# Fitting a minibinder to the UBX domain of plant UBX domain-containing protein 1

An exposed β-strand offers backbone hydrogen bonds to almost any sequence, so a binder must also match the mixture of oily, polar and charged side chains around it. This was the problem posed by the UBX domain of Arabidopsis thaliana plant UBX domain-containing protein 1.

Target sequence: SKLTKAVIRVRFPDNHTLEATFHPSEKIQGLIDLVKRVVAHPDVPFYLYTTPPKKQIKDFSQDFYSAGFVPGAIVYF

Starting minibinder: NNYYLLRLLARVPSQKNSDGTPRIYTLDARQLPDGVSEYTSFSSSDGEEYSLELIREAERRVREAGGSSAMAVMLMLIRLVQ

Folding the sequences together gives this model.
Amino acid sequence: SKLTKAVIRVRFPDNHTLEATFHPSEKIQGLIDLVKRVVAHPDVPFYLYTTPPKKQIKDFSQDFYSAGFVPGAIVYF
Amino acid sequence: NNYYLLRLLARVPSQKNSDGTPRIYTLDARQLPDGVSEYTSFSSSDGEEYSLELIREAERRVREAGGSSAMAVMLMLIRLVQ
């Protein structure tokens, strides 16, 4: 069911959206690693955030379930 | 942890489908355990599905330009088909 997945949509400012599915027990670091493979300049620092209110995602060792991203979330680059 | 499907979507504001809806391109990839992305399909919202040969050509051109990112491959694919 949808409750066994975290469907993450990452919105980029340049008309791109990355859609990726994670297991709820995976660490948020996995999303960060994936975004690095997507962007042209992975060596340039970036952050992801949720809104509203604007809240930077800082704890990459937390899993998707504990972060409140199950069954899904929209996050921004 | 394995992630087997990822999808990159690009909305191209200068293009419209025949029914007037916005043109959207979709690039699908499979993430291999070693972190390598294997691109499996490229398609457009007007119903076109492009060949794997085109995807491999886009990958080669991106590599020749010094890139490797999924976003670079997507932009190259859009350039090759317009």

All structures and binding outcomes described here were computed, and none was measured.

Initially, the binder's first strand paired with the target backbone at Asn15, Thr17 and Glu19, while its second helix lay against target Phe12, His16 and Val38. Each variant was built on and compared with the baseline, the best design up to that point.

## Leu75→Thr

Leu75, in the binder's second helix, only grazed target His16. Threonine was predicted to diminish binding. It made no lasting contact, and a backbone hydrogen bond from binder Ala70 moved from target Arg37 to Val38, perhaps reflecting a shifted helix.

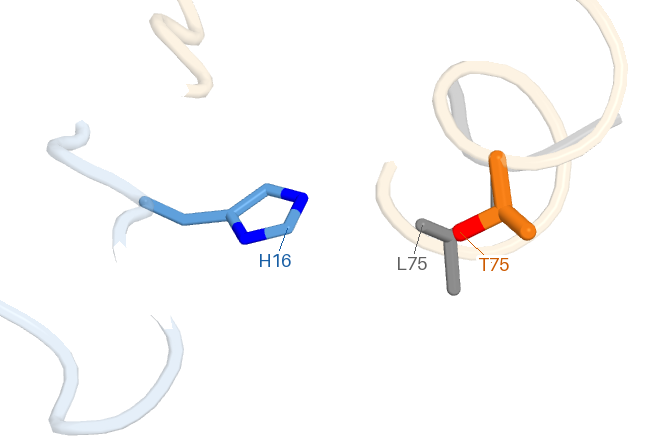
Leu75→Thr beside target His16, with the old side chain gray, the new one orange and target residues blue. These views use one predicted model apiece and draw its polar contacts as dashes; the text follows the consensus of the predictions, so the two can differ.

## Tyr4→Arg

Tyr4, in the binder's first strand, had no stable partner on the target. With arginine, the design was more likely to bind, by the model, and became the baseline. Arg4 hydrogen-bonded to the target's Thr21 backbone, rested on its Phe22 and formed a salt bridge with its Glu26. A long, positively charged side chain probably suited this combination of aromatic and acidic neighbors.

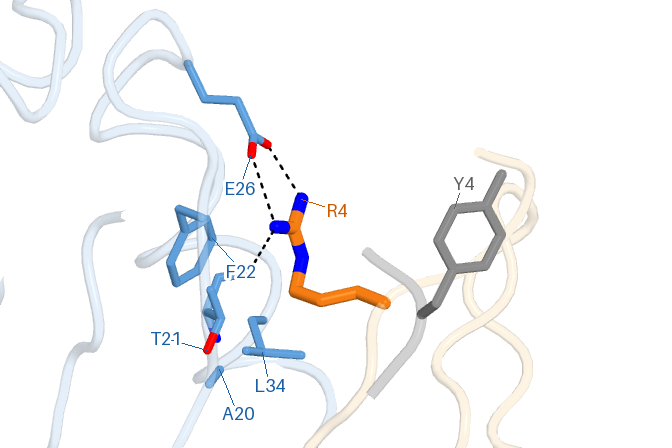
Tyr4→Arg with target Thr21, Phe22 and Glu26.

## Ala10→Thr + Gly35→Glu + Met71→Tyr

Binder Ala10 touched target His16, and third-strand Gly35 skimmed target Arg37. Met71, in the binder's second helix, lay against target Phe12, His16 and Val38. The modelled interface deteriorated sharply, leaving no reliable binding pose. Crowding was plausible, since each replacement was larger, but no single mutation could be blamed.

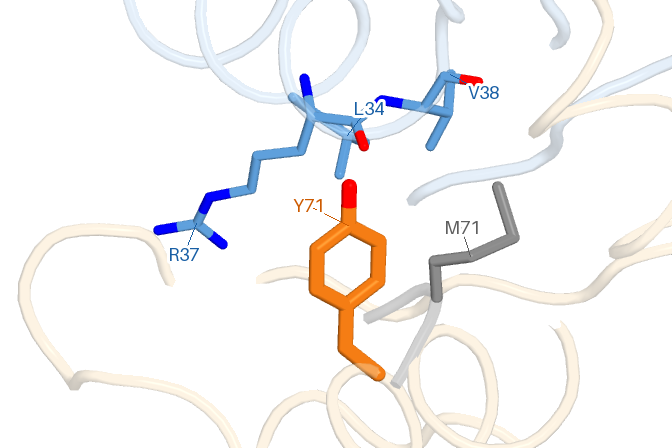
Met71→Tyr with target Leu34, Arg37 and Val38, the earlier binder superposed on the new pose.

## Arg11→Glu

Binder Arg11 shared a backbone hydrogen bond with target Asn15. Reversing its charge left predicted binding about the same, and the baseline stood. Glu11 kept the bond, suggesting that the main chain mattered more here than the side chain.

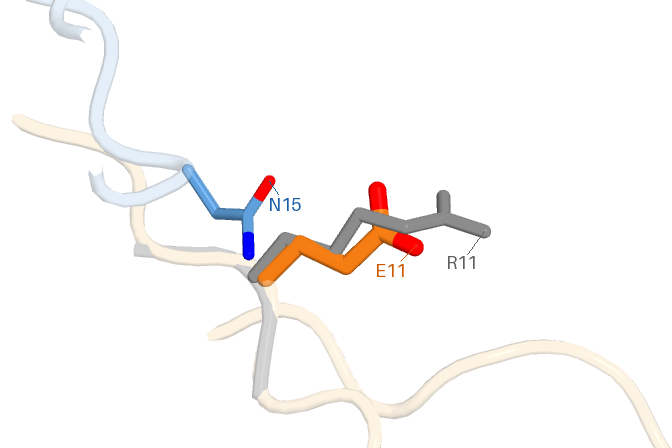
Arg11→Glu beside target Asn15.

## Arg7→Asp + Pro13→Tyr + Met74→His

Binder Arg7 paired with the backbone of target Glu19, while loop residue Pro13 and helical Met74 brushed target Asn15 and His16, respectively. This variant was far less likely to bind, by the model, and could not be placed with confidence. Repulsion between Asp7 and target Glu19 was one possible cause among several.

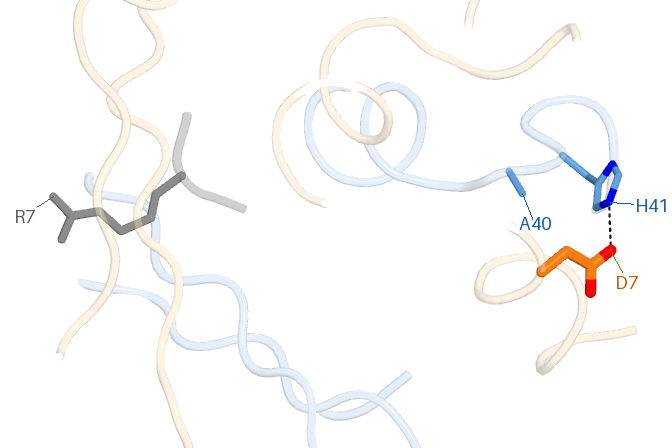
Arg7→Asp with target Ala40 and His41, the earlier binder overlaid on the new pose.

## Leu8→His + Met71→Leu

From the binder's first strand, Leu8 contacted target His16 and Leu18, adjoining the patch covered by binder Met71. The pair was predicted to diminish binding greatly, and no dependable arrangement emerged. A polar ring and a branched side chain may have fitted this largely hydrophobic surface poorly, although their effects were not separated.

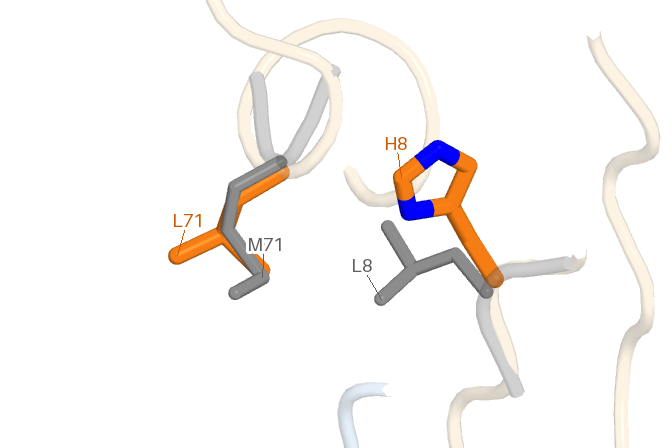
Leu8→His + Met71→Leu, with the earlier binder superposed on the new pose.

## Arg7→Ile + Leu9→Ser + Ala10→Tyr

Binder Arg7 and Leu9 made backbone bonds to target Glu19 and Thr17, and Ala10 met target His16. The modelled interface deteriorated severely. With the binder's placement uncertain, contacts could not explain the loss, though changing three residues of the pairing strand may have unsettled it.

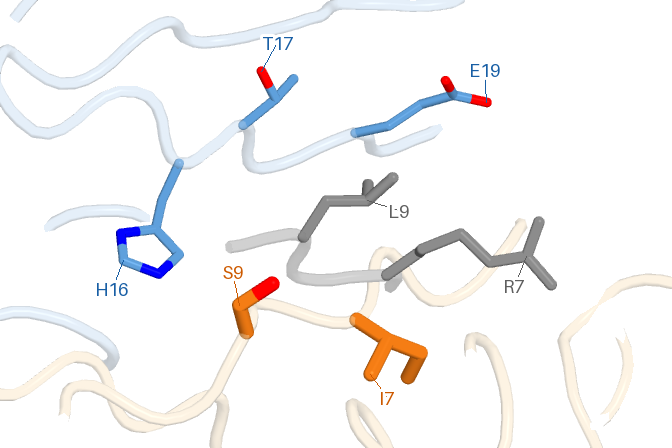
Arg7→Ile + Leu9→Ser with target His16, Thr17 and Glu19.

## Met71→Trp

Besides covering target Phe12, His16 and Val38, binder Met71 hydrogen-bonded to that valine's backbone. Tryptophan made the design less likely to bind, by the model. It additionally reached target Thr17 and Leu18, but the backbone bond disappeared, and binder Leu8 and Ala10 lost their hold on target His16. Despite some new contacts elsewhere, the rigid ring probably displaced interactions that flexible methionine allowed.

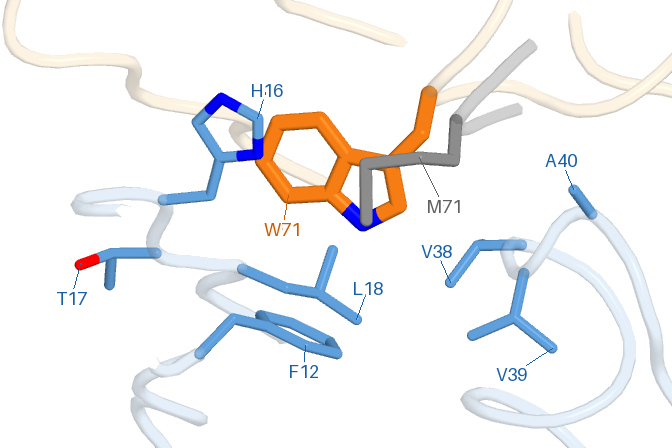
Met71→Trp among target Phe12, His16, Thr17, Leu18 and Val38.

## Met74→Thr

Met74, in the binder's second helix, scarcely reached target His16. The modelled interface was about as good with threonine, so the baseline was kept. Thr74 remained just as peripheral, which probably explained the tolerance.

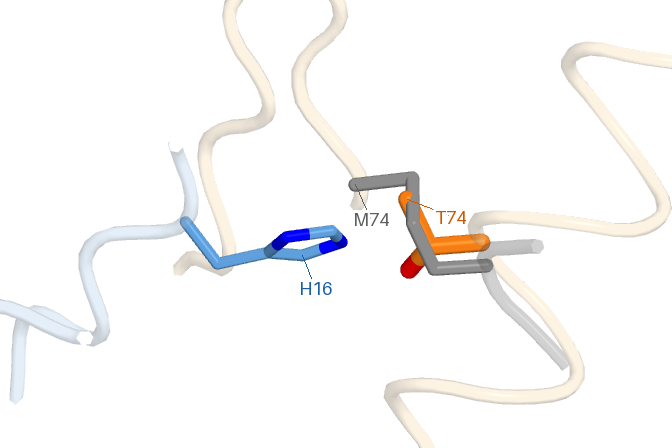
Met74→Thr near target His16.

## Arg4→Phe + Leu8→Thr + Gly35→Glu

Binder Arg4 engaged target Thr21, Phe22 and Glu26, Leu8 rested on target His16 and Leu18, and Gly35 lay just within reach of target Arg37. Together the mutations were predicted to diminish binding steeply. No trustworthy pose remained, possibly because a salt bridge and hydrophobic surface were removed at once.

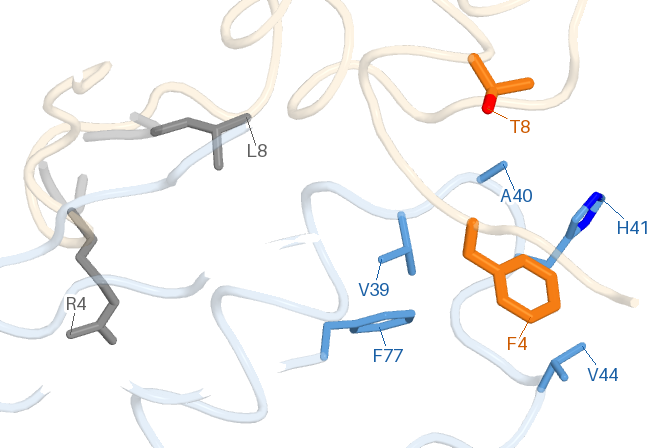
Arg4→Phe + Leu8→Thr with target Val39, Ala40 and His41, the earlier binder overlaid on the new pose.

## Gly35→Val + Ser69→Ala

Binder Gly35 grazed target Arg37, and Ser69, in the loop before the second helix, skirted target residues Arg37 to Ala40. The variant was much less likely to bind, by the model, and its orientation was unresolved. Such faint contacts did not explain the result, though the binder's fold may have needed glycine's small size or backbone freedom.

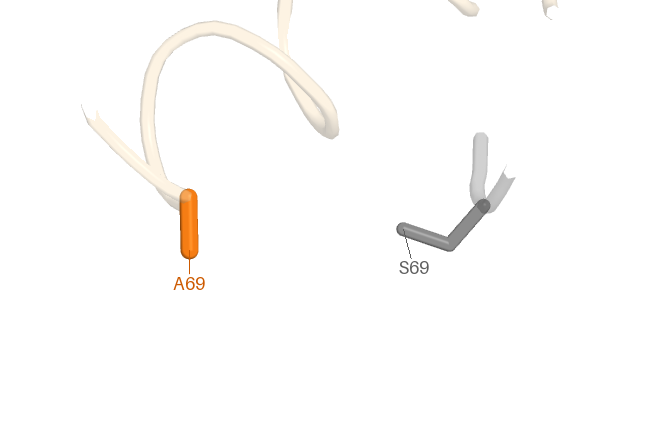
Ser69→Ala, with the earlier binder superposed on the new pose.

## Arg4→Leu + Arg11→Asn

At opposite ends of the binder's first strand, Arg4 held target Thr21, Phe22 and Glu26, and Arg11 paired with target Asn15. The modelled interface deteriorated greatly. Asn11 preserved the backbone bond, whereas Leu4 retained only the contact with target Phe22. New contacts between binder Asn2 and target His23 did not compensate. Losing Arg4's polar interactions seemed the likelier cause, although that mutation was not tested alone.

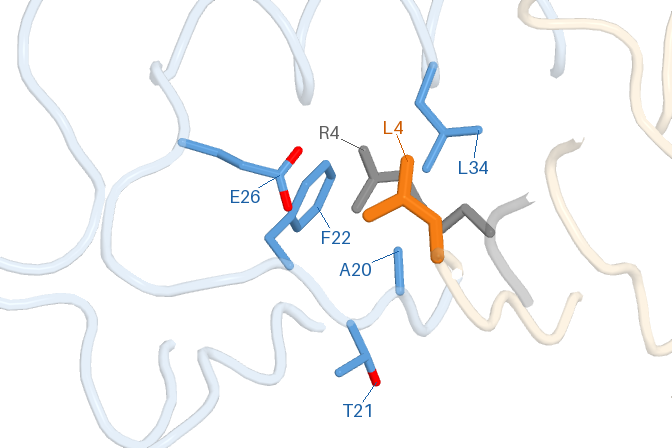
Arg4→Leu with target Thr21, Phe22 and Glu26.

## Leu6→Met + Arg7→His + Ala10→Leu

Along the binder's first strand, Leu6 touched target Leu18, Arg7 paired with target Glu19, and Ala10 sat against target His16. The combination was predicted to boost binding and became the baseline. Met6 added a contact with target Val38, Leu10 added one with target Asn15, and His7 kept the backbone bond. Binder Gln31 also gained a hydrogen bond to target Arg37. Fuller packing probably helped, but the credit belonged to the set.

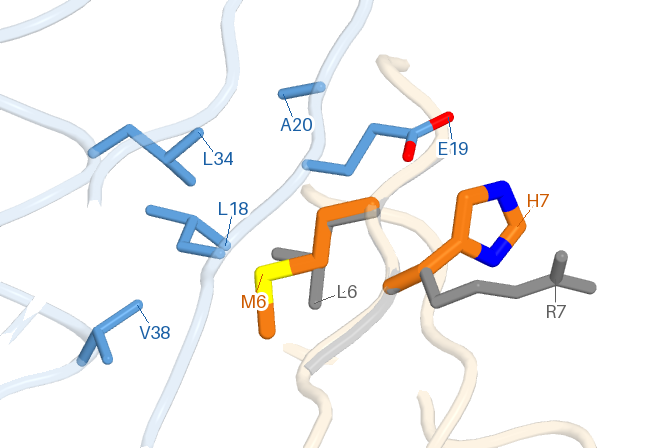
Leu6→Met + Arg7→His with target Leu18, Glu19 and Val38.

## Leu8→Val + Leu9→His + Ser69→Asp

Binder Leu8 nestled against target His16, Leu18 and Val38, Leu9 paired with target Thr17, and Ser69 lightly brushed target Arg37 to Ala40. Predicted binding hardly changed, and the mutations were not kept. The shorter Val8 nearly lost contact, while His9 leaned on target Thr17 and Asp69 on target Val39 and Ala40. Gains and losses may have cancelled.

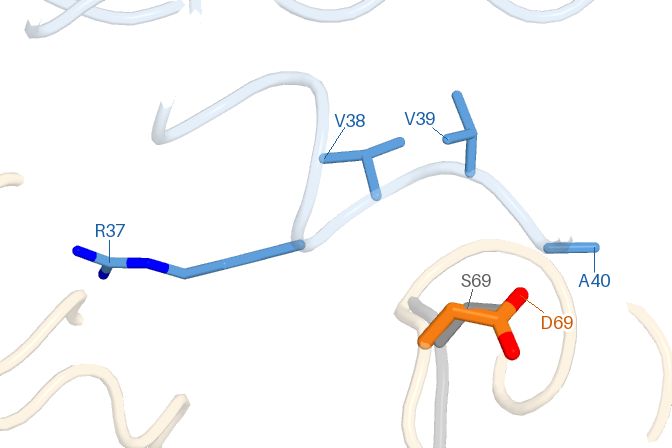
Ser69→Asp beside target Arg37, Val38, Val39 and Ala40.

## His7→Lys + Ala70→Ile

Binder His7 paired with target Glu19, while helical Ala70 made backbone bonds to target Arg37 and Val38 and touched the latter. The modelled interface improved, and both mutations entered the baseline. Ile70 kept only the bond to target Arg37 but packed against both residues, plausibly burying more nonpolar surface. Lys7 might have complemented the charge of target Glu19, yet showed only the backbone bond. Neither contribution was isolated.

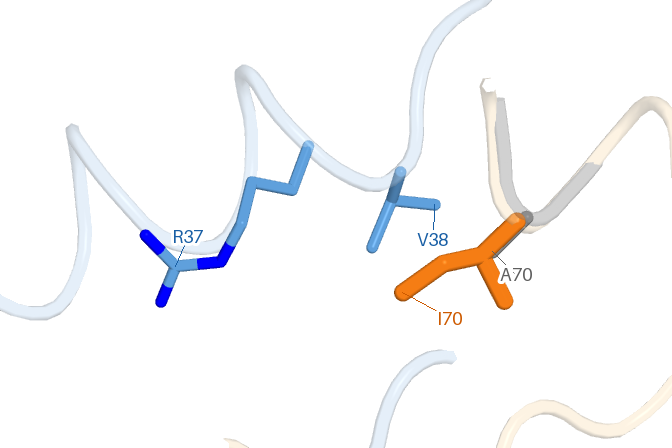
Ala70→Ile with target Arg37 and Val38.

## Met6→Lys + Met71→Trp

Binder Met6 now lay on target Leu18 and Ala20, and Met71 on target Phe12, His16, Val38 and Val39. Replacing both was predicted to diminish binding drastically, with no credible pose. Placing a charge on nonpolar surface may have compounded the cost already seen for tryptophan.

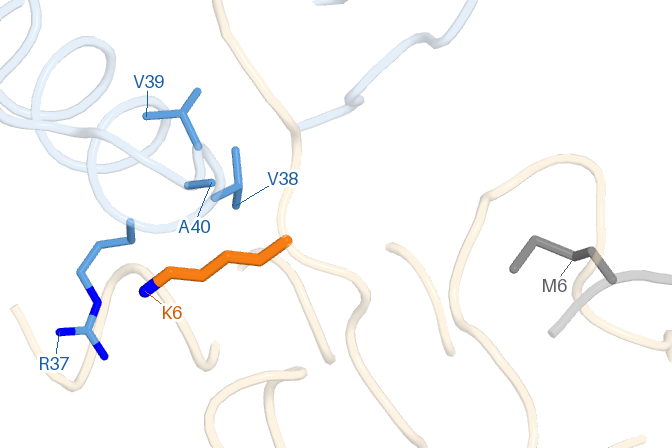
Met6→Lys with target Arg37 to Ala40, the earlier binder overlaid on the new pose.

## Arg11→Leu + Val36→Ser + Leu75→Glu

Binder Arg11 bonded to and rested against target Asn15, third-strand Val36 had no persistent target contact, and Leu75 skimmed target His16. The variant was about as likely to bind, by the model, and was not adopted. Leu11 kept only the backbone bond, Ser36 and Glu75 gained no contacts, and binder Gln31 lost its bond to target Arg37. The contacts did not explain why glutamate was tolerated at position 75 here when threonine alone was not.

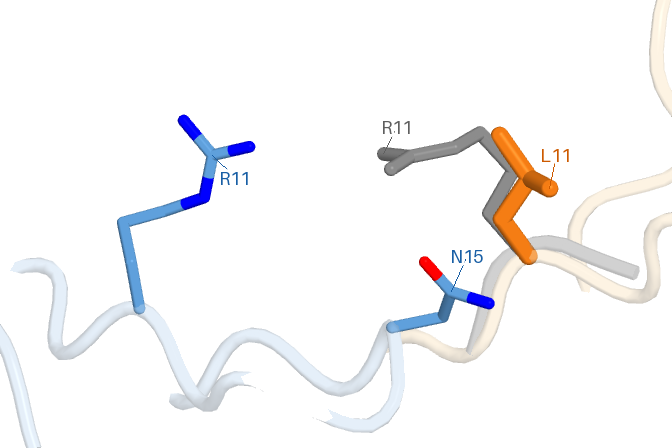
Binder Arg11→Leu with target Asn15 and the target's own Arg11.

## Tyr4→Arg + Leu6→Met + Arg7→Lys + Ala10→Leu + Ala70→Ile

The best design overall carried these five mutations. It was far more likely to bind than the start, by the model, and its interface was predicted with confidence.

Final sequence: NNYRLMKLLLRVPSQKNSDGTPRIYTLDARQLPDGVSEYTSFSSSDGEEYSLELIREAERRVREAGGSSIMAVMLMLIRLVQ

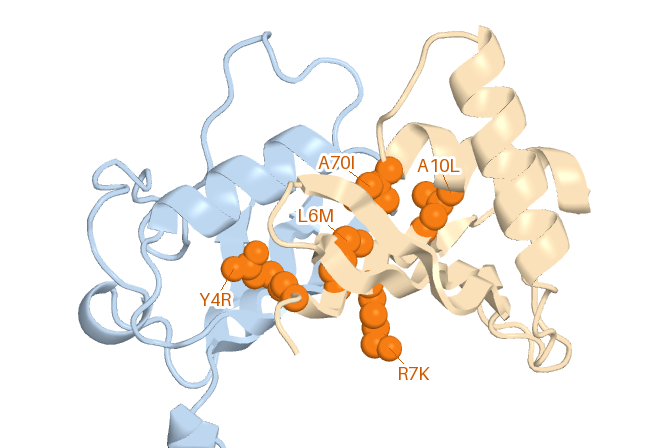
The whole final complex, with the target pale blue, the binder pale orange and side chains differing from the start as orange spheres.

## What the predictions favored

The predictions favored an intact binder strand whose positions 5, 7, 9 and 11 paired with target Thr21, Glu19, Thr17 and Asn15. These bonds used the backbone, and position 11 accepted quite different side chains.

Between them, the preferred binder residues were hydrophobic: Met6, Leu8 and Leu10 covered the target strand from Ala20 to Asn15. Arginine at binder position 4 supplied reach and positive charge toward target Glu26. On the binder's helix, nonpolar Ile70 suited target Arg37 and Val38, and flexible Met71 fitted among target Phe12, His16, Val38 and Val39. Binder Gln31 added a hydrogen bond to target Arg37.

Single mutations argued against tryptophan at binder position 71 and threonine at 75. Less directly, combinations argued against removing Arg4, placing lysine at 6 or polar residues at 8, and replacing Gly35. Every variant that gave up Met71 was predicted to diminish binding.